Burying a greasy surface is favorable, but burying a charge without a partner is costly, and this site asks a binder to manage both. The target is a 3-hydroxylacyl-ACP dehydratase from Pseudomonadota, whose strands, helix and loops present hydrophobic side chains among arginines and glutamates. Every structure and outcome below is computed, and none rests on a binding measurement.

Target sequence: MRTLTAPDIARLLPHSGNMVLLDAVLKHDADTIHCVAHRHHAIDNPLRMAGRLPAWCGLEYAAQAMAVHQGLCAGSDVPPARGFLAVARDVTLTPTDLDGLPGELHIHAEKLIAESGRSMYQFQLSSQGHTLLSGRVAVVLQGAAE

Starting antibody Fv: VH: EVQLVESGGGLIQPGGSLRLSCAASGLTDGYLYMSWVRQAPGKGLEWVSVIFLLGQTFYADSVKGRFTISRDNSKNTLYLQMNSLRAEDTAVYYCARKFFDEDSWGQGTLVTVSS VL: DIQMTQSPSSLSASVGDRVTITCQASQDIWDFLNWYQQKPGKAPKLLIYDASKLQTGVPSRFSGSGSGTDFTFTISSLQPEDIATYYCQQYLFMPSTFGQGTRLEIK

This is the structural model for those sequences.
Amino acid sequence: MRTLTAPDIARLLPHSGNMVLLDAVLKHDADTIHCVAHRHHAIDNPLRMAGRLPAWCGLEYAAQAMAVHQGLCAGSDVPPARGFLAVARDVTLTPTDLDGLPGELHIHAEKLIAESGRSMYQFQLSSQGHTLLSGRVAVVLQGAAE
Amino acid sequence: EVQLVESGGGLIQPGGSLRLSCAASGLTDGYLYMSWVRQAPGKGLEWVSVIFLLGQTFYADSVKGRFTISRDNSKNTLYLQMNSLRAEDTAVYYCARKFFDEDSWGQGTLVTVSS
Amino acid sequence: DIQMTQSPSSLSASVGDRVTITCQASQDIWDFLNWYQQKPGKAPKLLIYDASKLQTGVPSRFSGSGSGTDFTFTISSLQPEDIATYYCQQYLFMPSTFGQGTRLEIK
């Protein structure tokens, strides 16, 4: 049994419908989260551009995983904060479209630094054991930031 | 290479409205964020607004409530709706795009707010 | 909001001189700082990102250093084409903010 499913994930995101890209949270703790997704196969995936789903679209998958992780760390008594991806750095990207890849996409995110209202994460998006996109991002929470 | 071209500037009276456009060309790669930065004549750069890939928006305090940033991905165009314009909004308005380590700027469009 | 204070506001130097401009943030911004060059009538051009990383196509005489609140931008040997106004920008917190600018002239 998976830790969280798509309906649970949707409640932690400011998105609904086909904008919710993650299908499940397999594992999480105070510093890490591991998600899976299948929506790269969906014709109605909102990230498609001219029928293609380029690998850099994986930033949206990573952003959703980090937002879910922040929501899980905040607990049920804290209103959801709006986070934004301030910068992506040290990015490694393969020239591979996502839409043709078999199986699940795997999203790993690890919180490296956390201070009041800001966090640095390392993330990796993979398919069938191959990294498609990885990097580090700074997430700053609106309303919690100084 | 991404090219950005701003348009929609001009002369307007205080209290008026303008809509700026920023058309992006030569592009299929997307963006992490797009922003508006302005520069009053003879003055420094002032950050105005940003829209992130996820649709989140932020504004400088000086324009909050009066300006609205938006993007039409089908037209690959960024907009800035400016309402209740004031003399201090007079500036060249630049459009900028960030995609990973790529940093692109337009050449700007002049907005003059004067009686 | 994060205030970014540049020093000096203007300076004159000779071709070949080492030029140093500083930027101080009102709170810790890690290394989330850009340096831009702007020539009259032109859009800003990114020279240094992440406090110390040289943008592709920018000459190696330009460099940046620092983290936290104190940052330095250096031109190791000033060239005539370096006449411009230089700006630092923090981009960790929203609203993003620029320094006041440093106008550089050749003697």

Numbering runs sequentially along each chain. Antibody residues carry VH or VL, and all others belong to the target. Each design is built from and compared with the working design, the best so far. At the start, VH covers helix residues W56 and L59 and strand residues F84 and L85, while VL lies over V87, R89 and R118.

What does VH F58->I do in CDR-H2?

Prediction: The design is expected to be a stronger binder. The phenylalanine rests against Q142, and isoleucine keeps that contact while reaching L85. VH Q56 gains a hydrogen bond to Q142, and VH L54 meets M19 and P46. The branched side chain may help the loop settle in this pose. This becomes the working design.

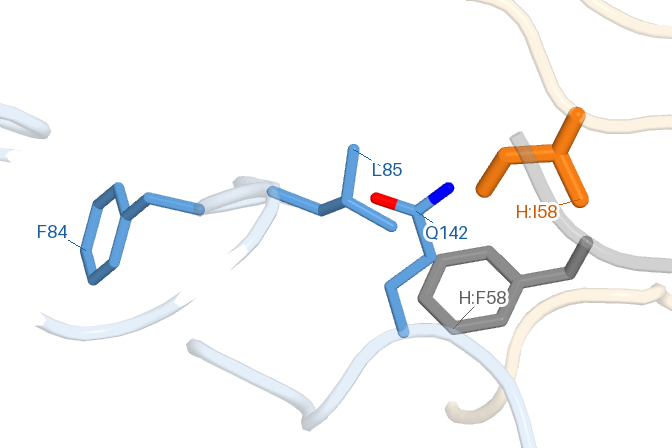
VH F58->I near F84, L85 and Q142, with the old side chain gray, the new one orange and target residues blue. Each close-up shows one of several predicted models, with close polar atoms joined by dashes; the description keeps to bonds found in a majority of the models.

How does CDR-H2 respond to VH F52->D with VH L54->A?

Prediction: The pair ranks better, and the pose shifts. VH 52 trades contact with L85 for F84. The leucine at VH 54 lies against M19, P46, L47 and E60, whereas alanine only grazes H15, M19 and E60. VH L32 takes up L85 and VH I58 moves onto F84, though the hydrogen bond from VH Q56 to Q142 goes. Less bulk may permit a better seating, but neither mutation can be credited alone. Both are kept.

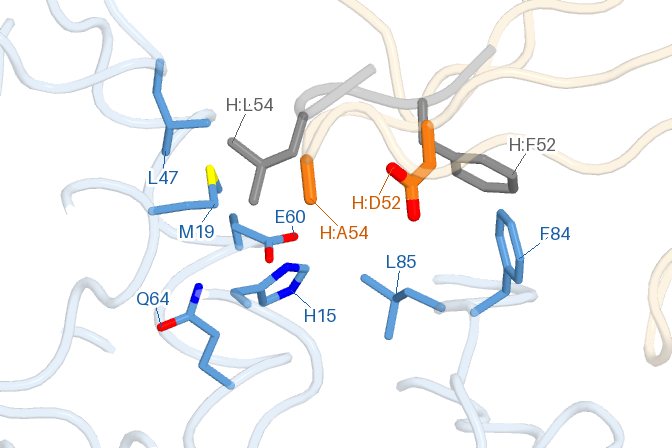
VH F52->D and VH L54->A with H15, M19, L47, E60, Q64, F84 and L85.

What follows from VH I58->Y?

Prediction: Predicted binding is about the same. Tyrosine leaves F84 and Q142 for G83. VH L32 and VH D52 lose their holds on L85 and F84, while VL K53 gains a salt bridge to D90. These changes may offset one another. Isoleucine stays.

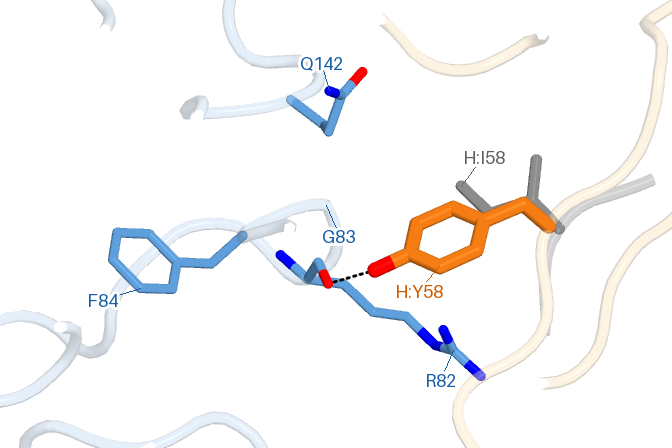
VH I58->Y beside R82, G83, F84 and Q142.

What happens when VH G30->D in CDR-H1 joins VL F32->L in CDR-L1?

Prediction: The ranking hardly moves. Glycine only brushes W56, whereas aspartate lies against it and forms a hydrogen bond. At VL 32, phenylalanine spans V87, R89, M120 and A138, but leucine reaches just A86 and V87. The separate effects could be small or could cancel. Neither mutation is carried forward from this design.

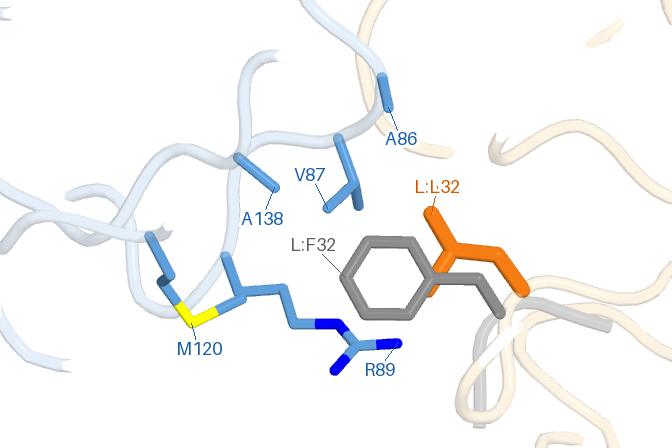
VL F32->L with A86, V87, R89, M120 and A138.

How does VH I58->F, which restores the starting residue, fare?

Prediction: It ranks about level with the working design. The ring keeps Q142 but exchanges F84 for G83, and VH Q56 gains a hydrogen bond to the F84 backbone. Isoleucine's earlier advantage thus seems to depend on its CDR-H2 neighbors, which have since changed. The working design stands.

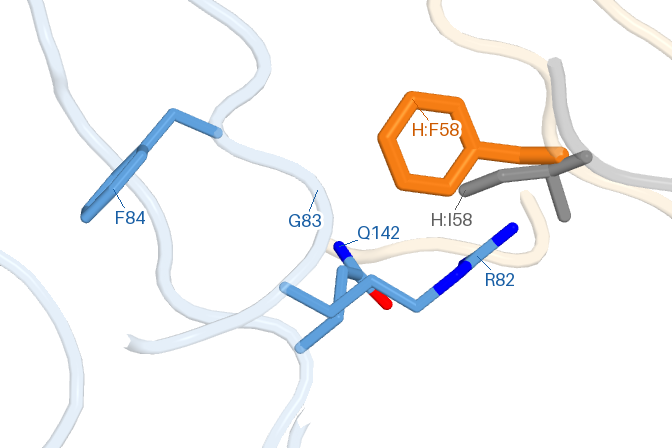
VH I58->F beside R82, G83, F84 and Q142.

What is the effect of VL I29->L in CDR-L1?

Prediction: Expected binding is essentially unchanged. Either isomer makes only glancing contact with R118, so the target probably has little chance to tell them apart. Isoleucine is retained.

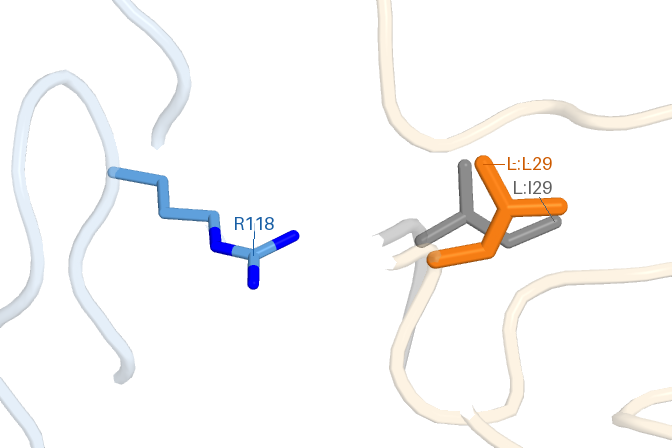
VL I29->L near R118.

What does VH F99->W do in CDR-H3?

Prediction: The mutation is predicted to improve binding. Phenylalanine touches W56, and the larger indole extends to L59 as well. VH Y31 also closes on W56, VH T28 makes a backbone hydrogen bond to it, and VH V50 meets F84. A broader aromatic face plausibly suits this hydrophobic stretch of helix. Tryptophan enters the working design.

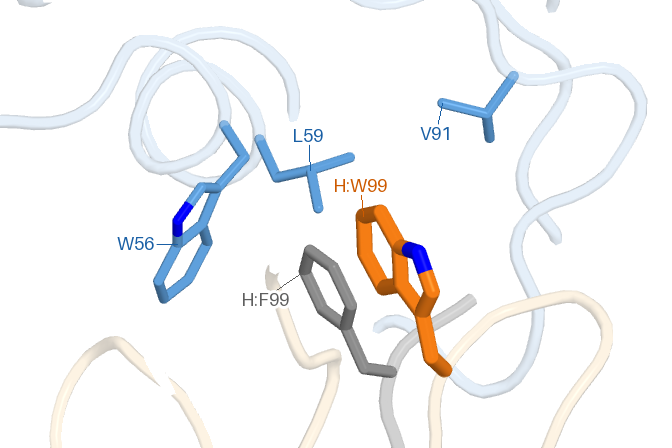
VH F99->W with W56, L59 and V91.

And VL F32->L, this time by itself?

Prediction: Predicted binding is stronger. Leucine holds V87 but gives up R89, M120 and A138, and VH W99 slips off L59. These losses do not explain the gain, although a ring may be slightly crowded here. The earlier neutral result included VH G30->D and lacked VH W99, and either difference could matter. Leucine is adopted.

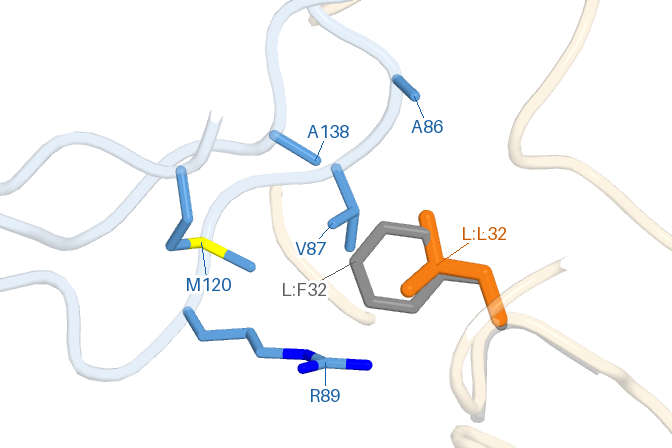
VL F32->L, made alone, with A86, V87, R89, M120 and A138.

What comes of pairing VH D52->Y with VL L32->R?

Prediction: The design ranks far worse, and the complex cannot be placed with any confidence. The original side chains sit against F84 and V87, but their replacements have no reliable contacts to read. Tyrosine might crowd the strand, or arginine might bring positive charge too near R89. The blame cannot be assigned, and both are discarded.

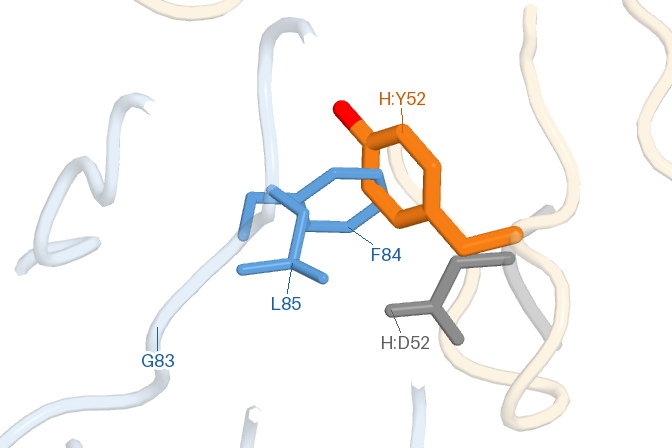
VH D52->Y laid onto the earlier design's pose, near G83, F84 and L85.

How do VL F93->V and VL M94->V affect CDR-L3?

Prediction: Together they are predicted to impair binding. Phenylalanine at VL 93 lies against R118 and V140, which valine scarcely reaches. Valine at VL 94 keeps methionine's contact with F84 and adds a backbone hydrogen bond to Q142. However, VH Y33 loses F84 and A86, and VH V50 loses F84. Thinner coverage of the strands is a likely cause, though the mutations are not separated. Neither is kept.

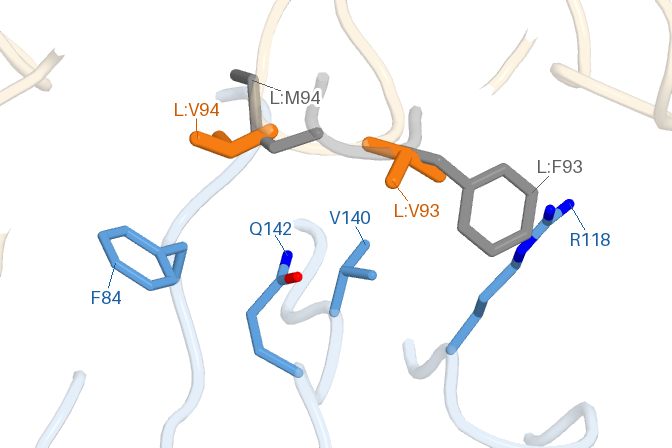
VL F93->V and VL M94->V with F84, R118, V140 and Q142.

What does the interface make of VL L32->W?

Prediction: This design is expected to be a much weaker binder. Tryptophan reaches beyond V87 to R89, M120 and A138, as phenylalanine does in earlier designs. Meanwhile VH Y33, VH V50 and VH D52 all lose F84. The large ring may prop the antibody away from that strand, which would fit leucine also outranking phenylalanine. Extra contacts at one position can come with losses elsewhere. Leucine remains.

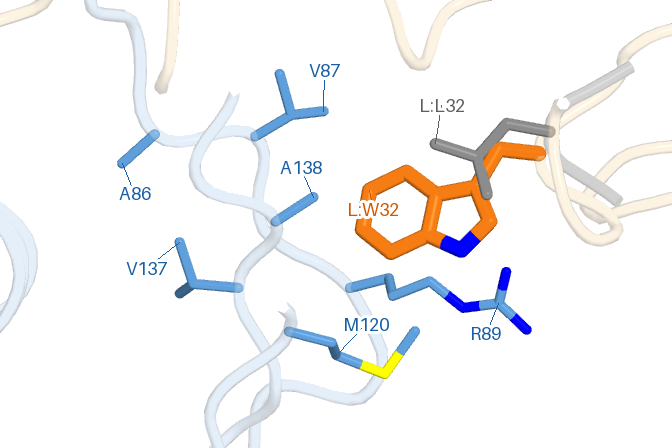
VL L32->W among A86, V87, R89, M120, V137 and A138.

What happens with VH Y33->V in CDR-H1 and VL W30->F in CDR-L1?

Prediction: Predicted binding is far weaker. Tyrosine covers F84 and A86, while valine merely skims L85 and A86. Tryptophan hydrogen-bonds to E115 and lies along E115, R118, S119 and M120. Phenylalanine has no ring NH to donate and keeps only R118. VL D28 also loses its backbone hydrogen bond to R118. Both chains give up contacts, so either mutation could contribute. The pair is dropped.

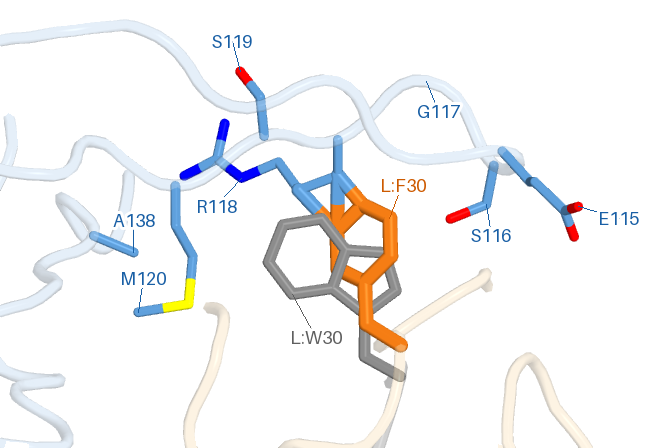
VL W30->F with E115, S116, G117, R118, S119, M120 and A138.

How does VH Y33->I fare alone?

Prediction: It ranks worse. Isoleucine finds no lasting contact in place of tyrosine's hold on F84 and A86. VH V50 also leaves F84, and VH Y31 leaves W56. As with valine, hydrophobicity without the ring's reach seems insufficient. Tyrosine stays.

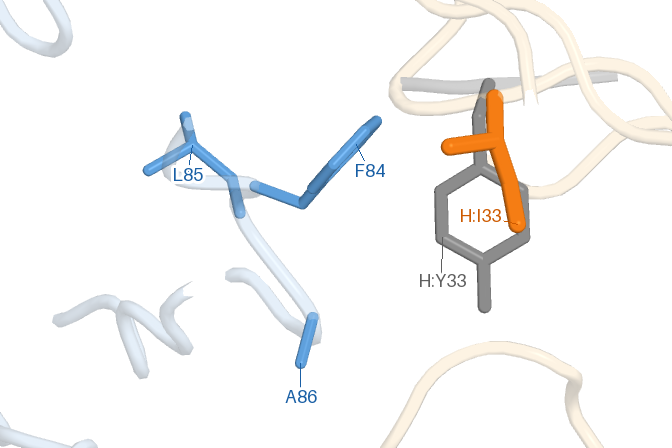
VH Y33->I near F84, L85 and A86.

What does VH F100->L do in CDR-H3?

Prediction: Little changes in expected binding. Leucine keeps A88 and V91 but lets go of L59, which VH W99 picks up. The neighbor may compensate, suggesting that this spot accepts either hydrophobic side chain. Phenylalanine is retained.

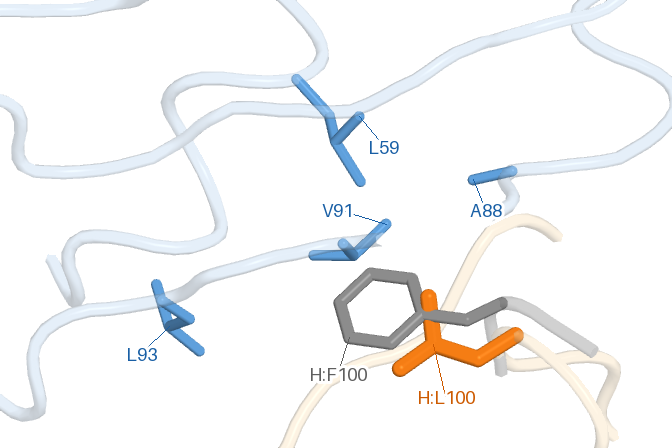
VH F100->L with L59, A88, V91 and L93.

The best design overall carries VH F52->D, VH L54->A, VH F58->I, VH F99->W and VL F32->L. It ranks far better than the start, and its interface is predicted with confidence.

Its sequence: VH: EVQLVESGGGLIQPGGSLRLSCAASGLTDGYLYMSWVRQAPGKGLEWVSVIDLAGQTIYADSVKGRFTISRDNSKNTLYLQMNSLRAEDTAVYYCARKWFDEDSWGQGTLVTVSS VL: DIQMTQSPSSLSASVGDRVTITCQASQDIWDLLNWYQQKPGKAPKLLIYDASKLQTGVPSRFSGSGSGTDFTFTISSLQPEDIATYYCQQYLFMPSTFGQGTRLEIK

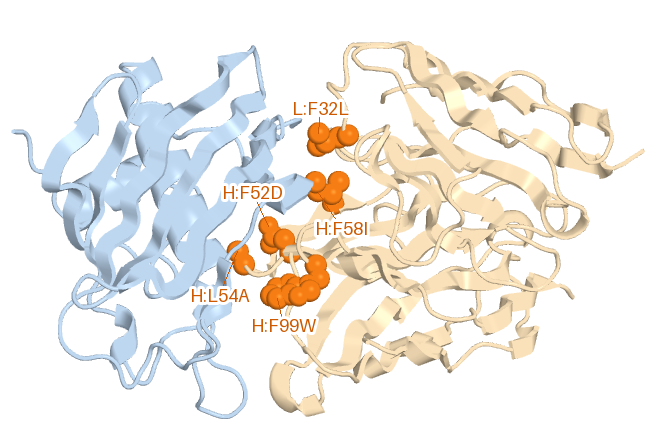
The whole final complex, with the target pale blue, the binder pale orange and side chains that differ from the start as orange spheres.

The predictions favor a binder that covers both W56 and the F84 to V87 strand. They prefer tryptophan at VH 99 against W56, tyrosine at VH 33 over F84 and A86, and a modest leucine at VL 32 on V87. In CDR-H2 they favor aspartate at VH 52 and alanine at VH 54 as a pair. With those in place, VH 58 accepts isoleucine, phenylalanine or tyrosine, and VH 100 takes phenylalanine or leucine against A88 and V91.

On the charged flank, the favored design pairs VL D31 and VL D50 with R89 and VL D28 with R118, though these are never varied. VL W30 at E115 and VL F93 over R118 and V140 look worth keeping, on evidence from double mutations only. The predictions argue against tryptophan at VL 32, short branched residues at VH 33, and combining tyrosine at VH 52 with arginine at VL 32.